User: Which surface does this antibody Fv cover on its target, a RelE/ParE family type II toxin from Chroococcales?

Target: MTYKVRLTAKANKVYSEADPILKKKIAKCLKLLQETPKNYPQIKALKGEFAGKYRFRVGDYRVIYTVDDSQSQVIVLLIEHRNQAYRQ

Starting Fv: VH: EVQLEESGPELVRPGTSVKISCKASGYTFAIYAIGWVKQRPGHGFEWIGDIDPAIDSVTNNEKFRGKAILTADTSSSTAYMQLSSLTSEDSAVYFCAREDGSIDALDYWGQGTSVTVSS VL: DIVLTQAAFSNPVTLGASASISCRSSKSLLESDGDNYLYWYLQKPGQSPQLLIYQASNRFSGAPDRFSGSGSGTDFTLRISRVEAEDVGVYYCAQQYSYPVTFGGGTKLEIK

Backbone model:
């Protein structure tokens, strides 16, 4: 099953402004999310105020997203540095 | 059974380079990260960095930038760390460890590689 | 960098007694995802480290049930009930809240 991956405006700004090395890493992450958005060693199901969301590790960055199985869709909410991830 | 087997002990001269291997078995190598950790008496453990072959990502501790180069060969299920411009400060035991990103832990460790830099 | 502070030695303990090992972090390790990114490792003499506790309080697969972790934020404790001779070694806390990953200085468990 293949998922459509979309980015919020906030996540897309980080992605589009990333240097080429980071952008390439994020692109590989997004490709993996199309195929296996829940079942991969670098994926964590989040708890607390982020319950119902997931995170994928991209080096020292975190990609935070939701999965809508009924529409086969992944929505990337945030892309942030690990030291500042999960902040509003 | 997850196992990480590191290459044998190294006795090397200052100013040279050494490359340590970490061969993985018992799991799918290409989808897990491998971390590297230095242990030296009186200095405890120091995290060097990690490599995630799935996304071609290397993260370095800034303290080791330029000292340690991390690579991986997915066809042989082996991670490598090359240490350059060796000094006595580099004499240590070096561990590789698998990183499970679902819990953010170094869960399975190699047996360690002793590197001794002597003139 | 986040500094983790441990005493170098535990109070000596008799076999079968309980021991506690403390770890204090220079910064809160509690993330908004609800987890404390604090880990406990045991390095037995001549061996590589083994993971005992992940995310402050969860036993890793294969860790004996007499090991337990507690604490949140900046103060964490590893408790060993019914200490056995094979528990001798150095216990390290580690954090993965932020990079670089850092380790405590280790606490040597002593049996009297």
């Amino acid at each position: 099953m293949t998922y459509k991956v979309r980015l919020t405006a906030k996540a897309n700004k980080v992605y589009s402004e990333a240097d080429p090395i980071l952008k390439k890493k994020i692109a590989k992450c997004l490709k993996l999310l199309q195929e296996t958005p829940k079942n991969y060693p670098q994926i964590k199901a989040l708890k607390g105020e982020f319950a119902g969301k997931y995170r994928f590790r991209v080096g020292d960055y975190r990609v935070i997203y939701t999965v809508d199985d009924s529409q086969s869709q992944v929505i990337v909410l945030l892309i942030e540095h690990r030291n500042q991830a999960y902040r509003q | 059974e997850v196992q990480l087997e590191e290459s044998g002990p190294e006795l090397v001269r200052p100013g040279t380079s050494v490359k340590i291997s970490c061969k993985a078995s018992g799991y799918t190598f290409a989808i897990y990260a491998i971390g590297w950790v230095k242990q030296r008496p009186g200095h405890g453990f120091e995290w060097i960095g990690d490599i995630d072959p799935a996304i071609d990502s290397v993260t370095n501790n800034e303290k080791f930038r330029g000292k340690a180069i991390l690579t991986a060969d997915t066809s042989s299920s082996t991670a490598y760390m090359q240490l350059s411009s060796l000094t006595s400060e580099d004499s240590a035991v070096y561990f590789c460890a698998r990183e499970d990103g679902s819990i953010d832990a170094l869960d399975y460790w190699g047996q360690g590689t002793s590197v001794t830099v002597s003139s | 960098d986040i500094v983790l502070t441990q005493a170098a030695f535990s109070n000596p303990v008799t076999l079968g007694a309980s021991a506690s090992i403390s770890c204090r972090s220079s910064k809160s390790l509690l993330e908004s995802d609800g987890d404390n990114y604090l880990y406990w490792y045991l390095q037995k003499p001549g061996q590589s480290p083994q993971l005992l506790i992940y995310q402050a309080s969860n036993r890793f697969s294969g860790a004996p049930d007499r090991f337990s972790g507690s604490g949140s934020g900046t103060d964490f404790t590893l408790r060993i009930s019914r200490v056995e001779a094979e528990d001798v070694g150095v216990y390290y806390c580690a954090q993965q809240y932020s990079y670089p990953v850092t380790f405590g200085g280790g606490t040597k468990l002593e049996i009297k």

Advisor: It covers a largely basic face: helix residues K25 and K28, the loop from Y40 to K47, strand residues R55 and R57, and the loop around R82. All structures and binding effects here are computed, not measured. H: and L: mark the antibody's heavy and light chains, target residues have no prefix, and numbering is sequential along each chain.

User: The first round pairs H:I55F with H:D104S. In CDR-H2, H:I55 rests against K28 and V58; in CDR-H3, H:D104 forms salt bridges with R55 and R57. Is the variant predicted to bind more strongly?

Advisor: No, it appears to bind far more weakly, and no reliable complex emerges. Serine removes the charge facing the arginines and phenylalanine may crowd the helix, but either could be responsible. The start remains the working design.

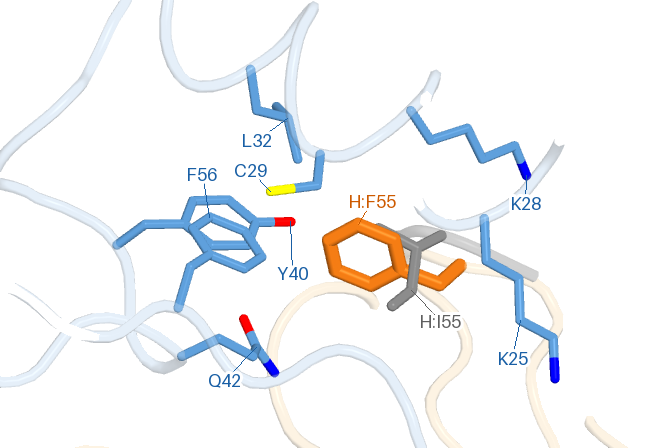
H:I55F near K28, C29 and F56, with the old side chain gray, the new one orange and target residues blue. Here and below, any dashes link polar atoms that lie close in one sampled model; some don't hold up in repeat predictions, and the text doesn't count them.

User: Next come H:I31R, L:Q96N, L:S98D and L:Y99S. In CDR-H1, H:I31 lies against Y40 and P41. In CDR-L3, the L:Q96 backbone bonds to R82, L:S98 touches N83, and L:Y99 hydrogen-bonds to R57, R82 and N83. State whether the set is predicted to be favourable or unfavourable.

Advisor: Favourable, and it becomes the working design. H:R31 keeps the packing, L:N96 adds a side-chain hydrogen bond to R82, and L:D98 pairs with R87, while L:S99 makes little contact. The new polar partners for arginine may help, though no substitution can be credited alone.

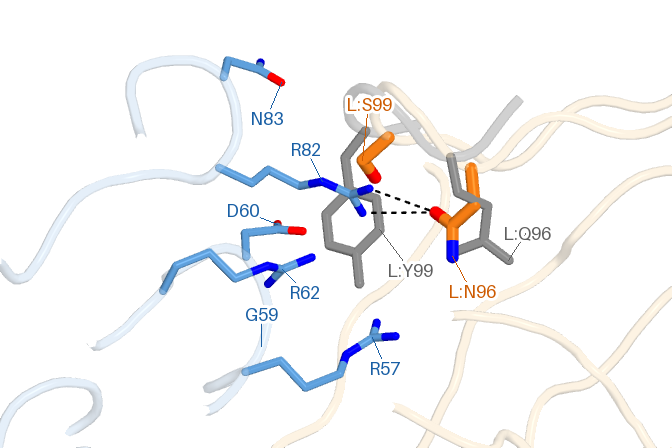
L:Y99S and L:Q96N near R57, D60, R82 and N83.

User: Consider H:Y32F, H:S57D, H:D104E and L:Y37H. H:Y32 touches P41, H:S57 hydrogen-bonds to K25, H:D104 pairs with R55 and R57, and L:Y37 hydrogen-bonds to K44. Indicate whether this raises, lowers or preserves predicted binding.

Advisor: It lowers it sharply and is dropped. With no dependable pose, the cause is unclear; glutamate keeps the charge but might be too long.

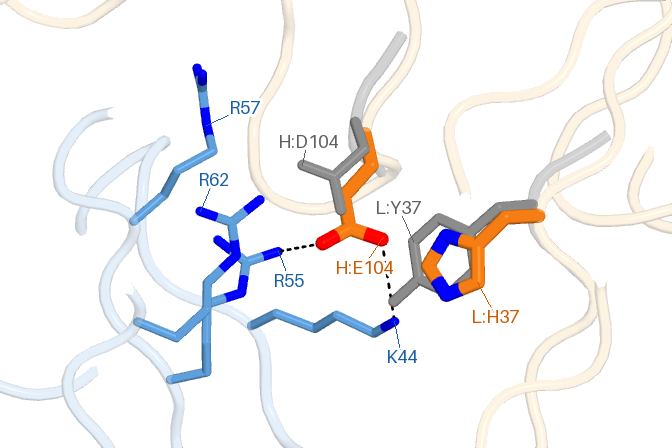
H:D104E and L:Y37H near K44, R55 and R57.

User: H:S57T alone alters the CDR-H2 serine bonded to K25. Is stronger binding predicted?

Advisor: No, it appears much weaker, so serine stays. Threonine touches K25 without the hydrogen bond. Its extra methyl may misorient the hydroxyl, and new packing elsewhere evidently fails to compensate.

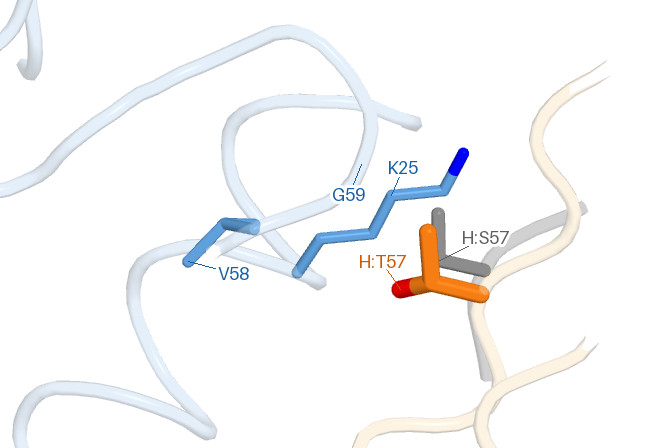
H:S57T near K25, V58 and G59.

User: Take H:R31K, H:D52F, H:S102R and L:S99Y. H:R31 covers Y40 and P41, H:D52 hydrogen-bonds to Q42, H:S102 bonds to P41 backbone to backbone, and L:S99 grazes D60, R82 and N83. Favourable or unfavourable?

Advisor: Unfavourable in the prediction, and not kept. H:F52 trades its hydrogen bond for packing on Y40, Q42 and F56, and L:Y99 reaches R57 again, but H:S57 loses its bond to K25. The added bulk may displace CDR-H2.

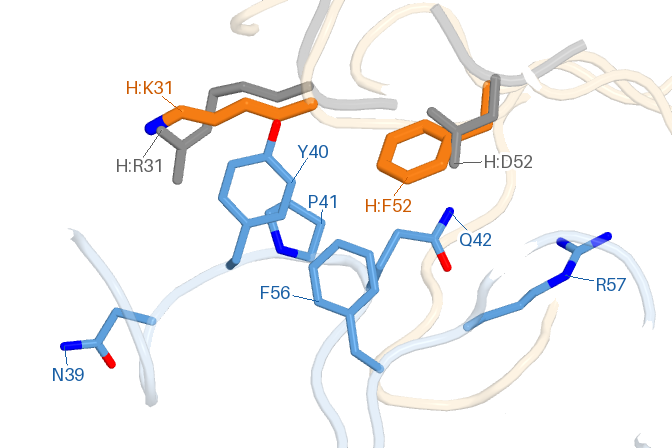
H:R31K and H:D52F near Y40, P41, Q42 and F56.

User: What about H:D52N with L:Q55Y? H:D52 bonds to Q42, while L:Q55, in CDR-L2, hardly reaches K44. Does the pair raise, lower or preserve binding?

Advisor: It raises predicted binding, and both are carried forward. H:N52 retains the Q42 bond, L:Y55 packs against and hydrogen-bonds to K44, and L:E31 gains a salt bridge to R62. Tyrosine plausibly suits both the lysine's hydrocarbon stem and its charged tip, though its share is not isolated.

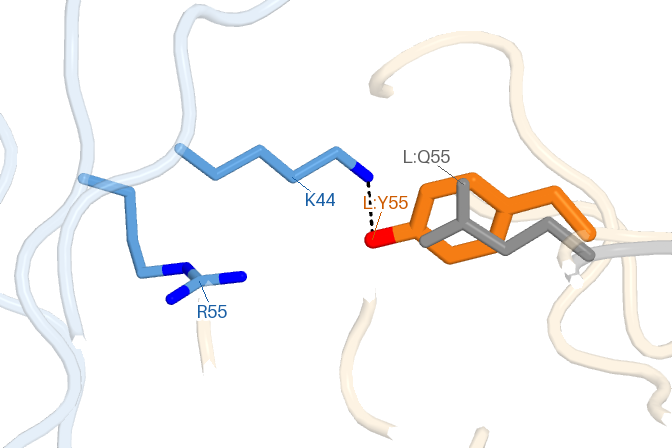
L:Q55Y near K44 and R55.

User: L:Y97S replaces a CDR-L3 tyrosine that only brushes R82. Is it predicted to bind more strongly?

Advisor: No, it appears comparable, and the tyrosine stays. Serine also makes little contact, although L:S99 gains a hydrogen bond to D60. The ring seems to contribute little.

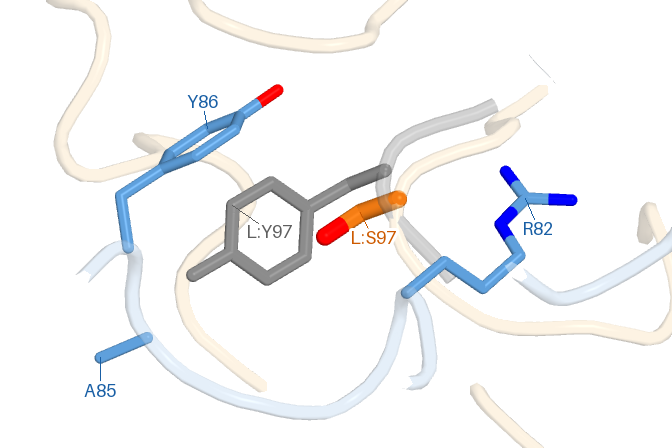
L:Y97S near R82, A85 and Y86.

User: In CDR-H3, H:G101 uses its backbone to bond with P41 and R55. State whether H:G101D is favourable or unfavourable.

Advisor: Strongly unfavourable, as modelled, so glycine stays. Aspartate gains a salt bridge to R57 and keeps the R55 bond, but loses the one to P41. Glycine probably allows a close backbone fit that matters more than another charge pair.

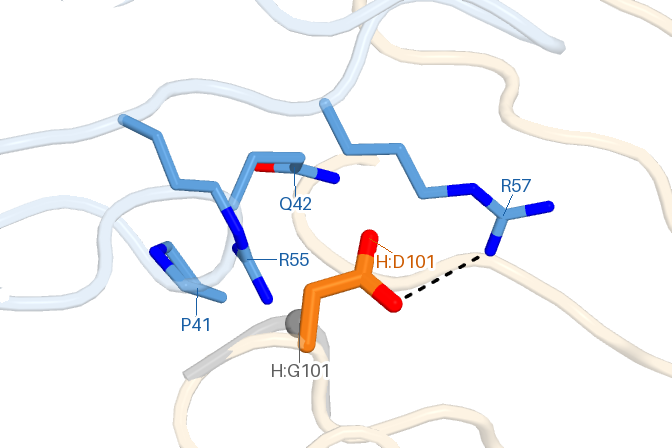
H:G101D near P41, Q42, R55 and R57.

User: L:D33W and L:Y55D alter two partners of K44: a salt-bridging aspartate in CDR-L1 and the tyrosine lying against it. Do they raise, lower or preserve binding?

Advisor: They lower predicted binding and are set aside. Tryptophan settles against L46, F50, R62 and I64, while L:D55 scarcely reaches K44. Losing both partners may be the cost, even though H:D104 now pairs with that lysine.

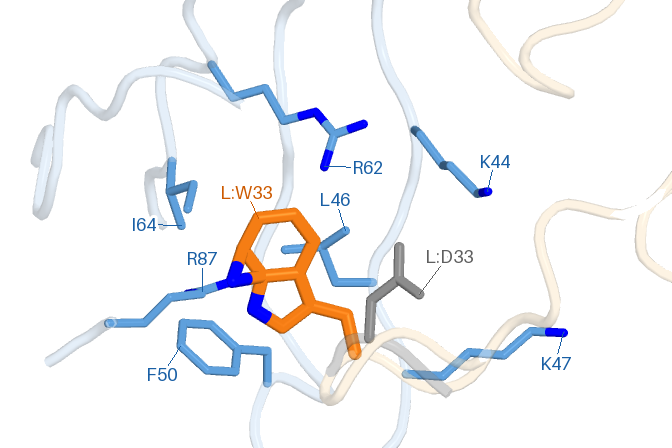
L:D33W near K44, L46, F50, R62 and I64.

User: H:S57N and H:D104V replace the serine bonded to K25 and the aspartate bridging R55 and R57. Is this variant predicted to bind more strongly?

Advisor: No, it appears weaker and is not adopted. Asparagine preserves the K25 bond, whereas valine merely touches R57. The missing salt bridges are the likelier cause, though the pairing leaves that unproven.

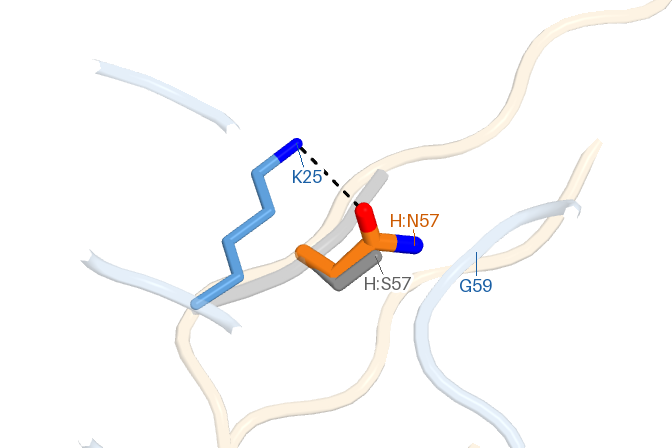
H:S57N near K25 and G59.

User: H:D100, in CDR-H3, makes only glancing contact with P41. Is H:D100V favourable or unfavourable?

Advisor: Favourable by prediction, and it joins the working design. Valine itself hardly touches the target, but the H:G101 backbone gains a bond to Q42, H:I55 reaches C29, and H:S57 switches its hydrogen bond from K25 to the G59 backbone. H:R31 loses a bond to Q42. The benefit is probably indirect, through reseating of the loops.

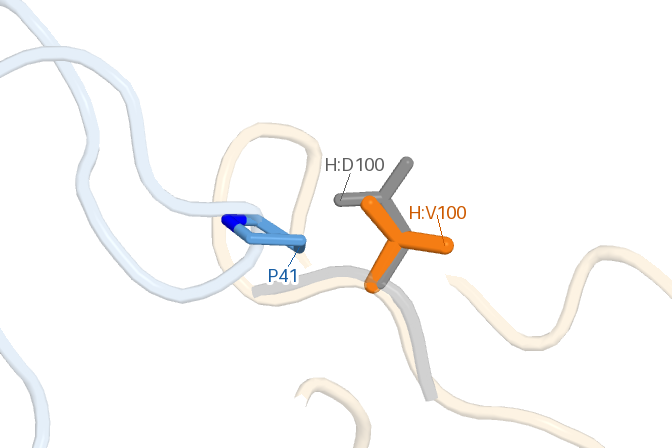
H:D100V near P41.

User: Now H:Y32I, H:A33Y, H:I55T and H:T59L. H:Y32 touches P41, and H:I55 nestles against K28, C29, F56 and V58. H:A33 is barely in reach of Q42, as is H:T59 of G59 and D60. Indicate whether these raise, lower or preserve binding.

Advisor: They lower it greatly in the model, and none is kept. H:Y33 meets Q42 and R57, and H:L59 meets D60, but H:T55 retains only K28 and H:S57 loses G59. Giving up hydrophobic packing is one plausible cause.

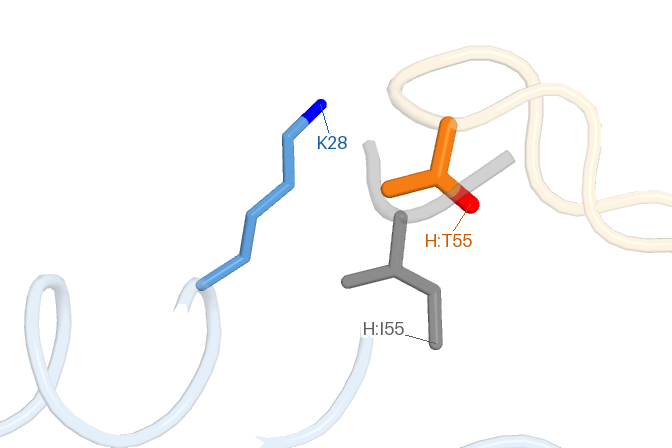
H:I55T near K28, with the old binder laid onto the new pose.

User: H:S102L changes the CDR-H3 serine whose backbone bonds to that of P41. Is stronger binding predicted?

Advisor: No, it appears far weaker, so serine remains. The backbone bond survives, and the contacts do not explain the drop. A larger side chain may suit this loop poorly.

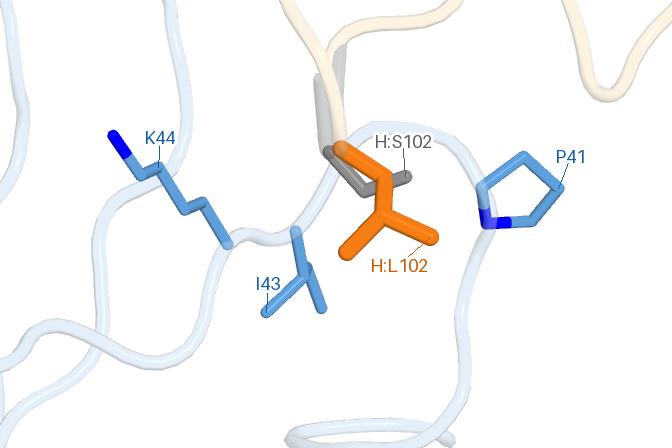
H:S102L near P41, I43 and K44.

User: L:S32 in CDR-L1 rests on Y86, and L:Y55 holds K44. State whether L:S32K with L:Y55E is favourable or unfavourable.

Advisor: Neither; the prediction looks neutral, and the working design stands. L:K32 lies against F50, Y86 and R87 and bonds to the Y86 backbone, while L:E55 forms a salt bridge with K44. These may simply balance the lost tyrosine.

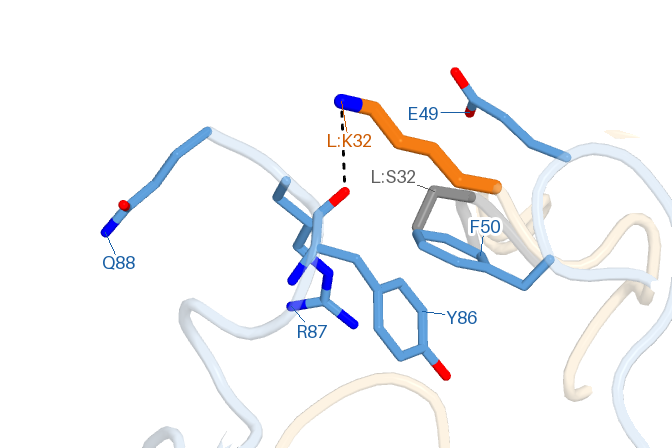
L:S32K near F50, Y86 and R87.

User: This round combines H:S102E, L:D33S, L:D35N and L:Y97F. H:S102 bonds to P41, L:D33 pairs with K44, L:D35 pairs with K44 and K47, and L:Y97 skims R82. Does it raise, lower or preserve binding?

Advisor: It lowers predicted binding steeply and is discarded. H:E102 keeps the backbone bond and L:F97 gains one to R82, but L:S33 and L:N35 lose their salt bridges. Neutralising both acids probably hurts, as may enlarging H:S102.

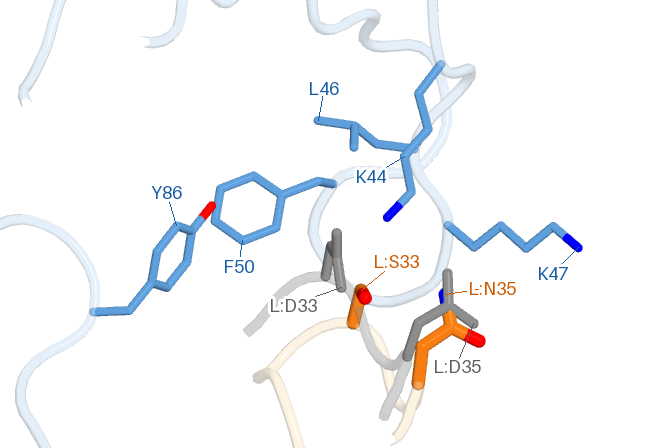
L:D33S and L:D35N near K44, L46, K47 and Y86.

User: L:D33 pairs with K44 and touches L46 and Y86. Is L:D33W by itself predicted to bind more strongly?

Advisor: No, it appears comparable, and aspartate stays. Tryptophan spreads over K44, L46, F50 and R62, perhaps offsetting the lost salt bridge and the lost bond from L:Y37 to K44. This points to L:Y55D, or the combination, as the earlier problem, though the working design has since changed.

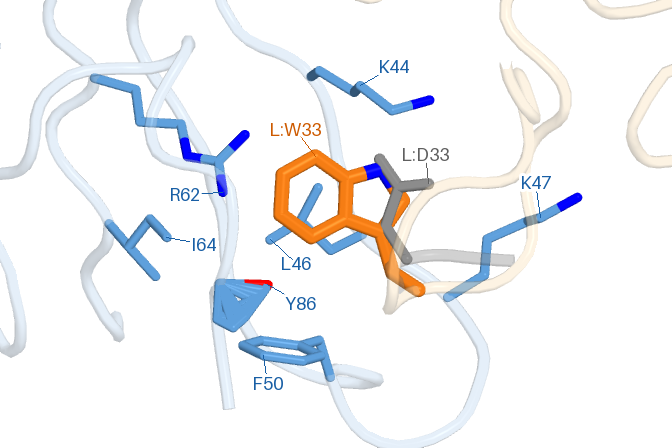
L:D33W near K44, L46, F50 and R62.

User: Consider H:A54D, H:V58L, L:Y37H and L:Y55E. In CDR-H2, H:A54 lightly touches K28, L32 and Y40, and H:V58 grazes K25. Both tyrosines hydrogen-bond to K44. Favourable or unfavourable?

Advisor: Very unfavourable, as computed, and not retained. H:D54 bonds to Y40 and L:E55 pairs with K44, but L:H37 loses its bond and H:L58 adds little. Removing both tyrosines, or placing a charge beside the target's L32, could be responsible.

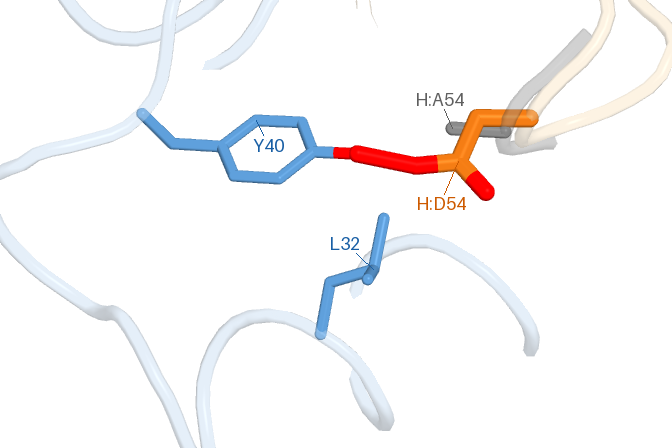
H:A54D near L32 and Y40.

User: L:N96 bonds to R82 through both backbone and side chain. Indicate whether L:N96E raises, lowers or preserves binding.

Advisor: It lowers predicted binding, so asparagine stays. Glutamate forms salt bridges with R57 and R82, yet L:S99 loses its bond to D60 and L:D33 leaves L46. The longer side chain may push the light-chain loops out of place.

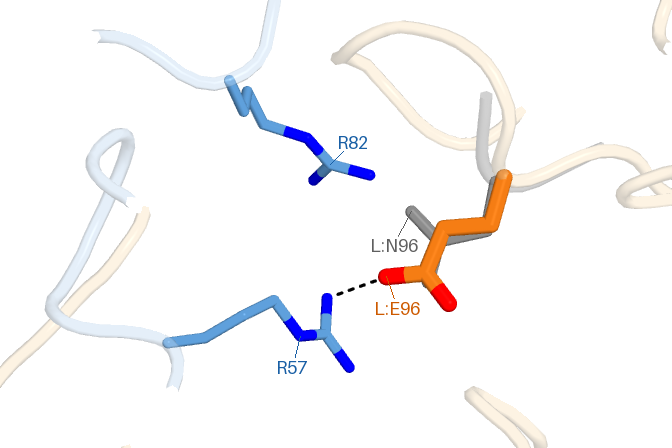
L:N96E near R57 and R82.

User: Which design is best overall, and what does this target want?

Advisor: The best carries H:I31R, H:D52N, H:D100V, L:Q55Y, L:Q96N, L:S98D and L:Y99S. It is predicted to bind far better than the start, with a confidently modelled interface.

Final Fv: VH: EVQLEESGPELVRPGTSVKISCKASGYTFARYAIGWVKQRPGHGFEWIGDINPAIDSVTNNEKFRGKAILTADTSSSTAYMQLSSLTSEDSAVYFCAREVGSIDALDYWGQGTSVTVSS VL: DIVLTQAAFSNPVTLGASASISCRSSKSLLESDGDNYLYWYLQKPGQSPQLLIYYASNRFSGAPDRFSGSGSGTDFTLRISRVEAEDVGVYYCAQNYDSPVTFGGGTKLEIK

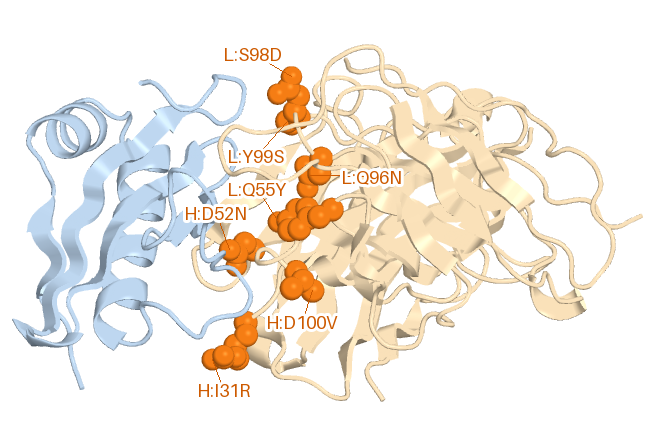
The final complex, with the target pale blue, the binder pale orange and side chains that differ from the start as orange spheres.

The predictions favour acids facing the basic residues: H:D104 at R55 and R57, L:D33 and L:D35 around K44 and K47, H:D56 at K28, and L:E31 at R62. Most are never varied alone, and tryptophan can stand in for L:D33. Tyrosines at L:Y37 and L:Y55 complete the hold on K44.

They also favour small residues at H:G101 and H:S102, whose backbones meet P41, with valine just before them. CDR-H2 does best with hydrophobic H:I55 against C29, F56 and V58, and unbranched H:S57 nearby. R82 prefers neutral L:N96 to glutamate.

Avoid crowding the CDR-H3 backbone, stripping several partners from K44 at once, or adding acids merely because the surface is basic: H:G101D and L:N96E both gain salt bridges yet weaken predicted binding.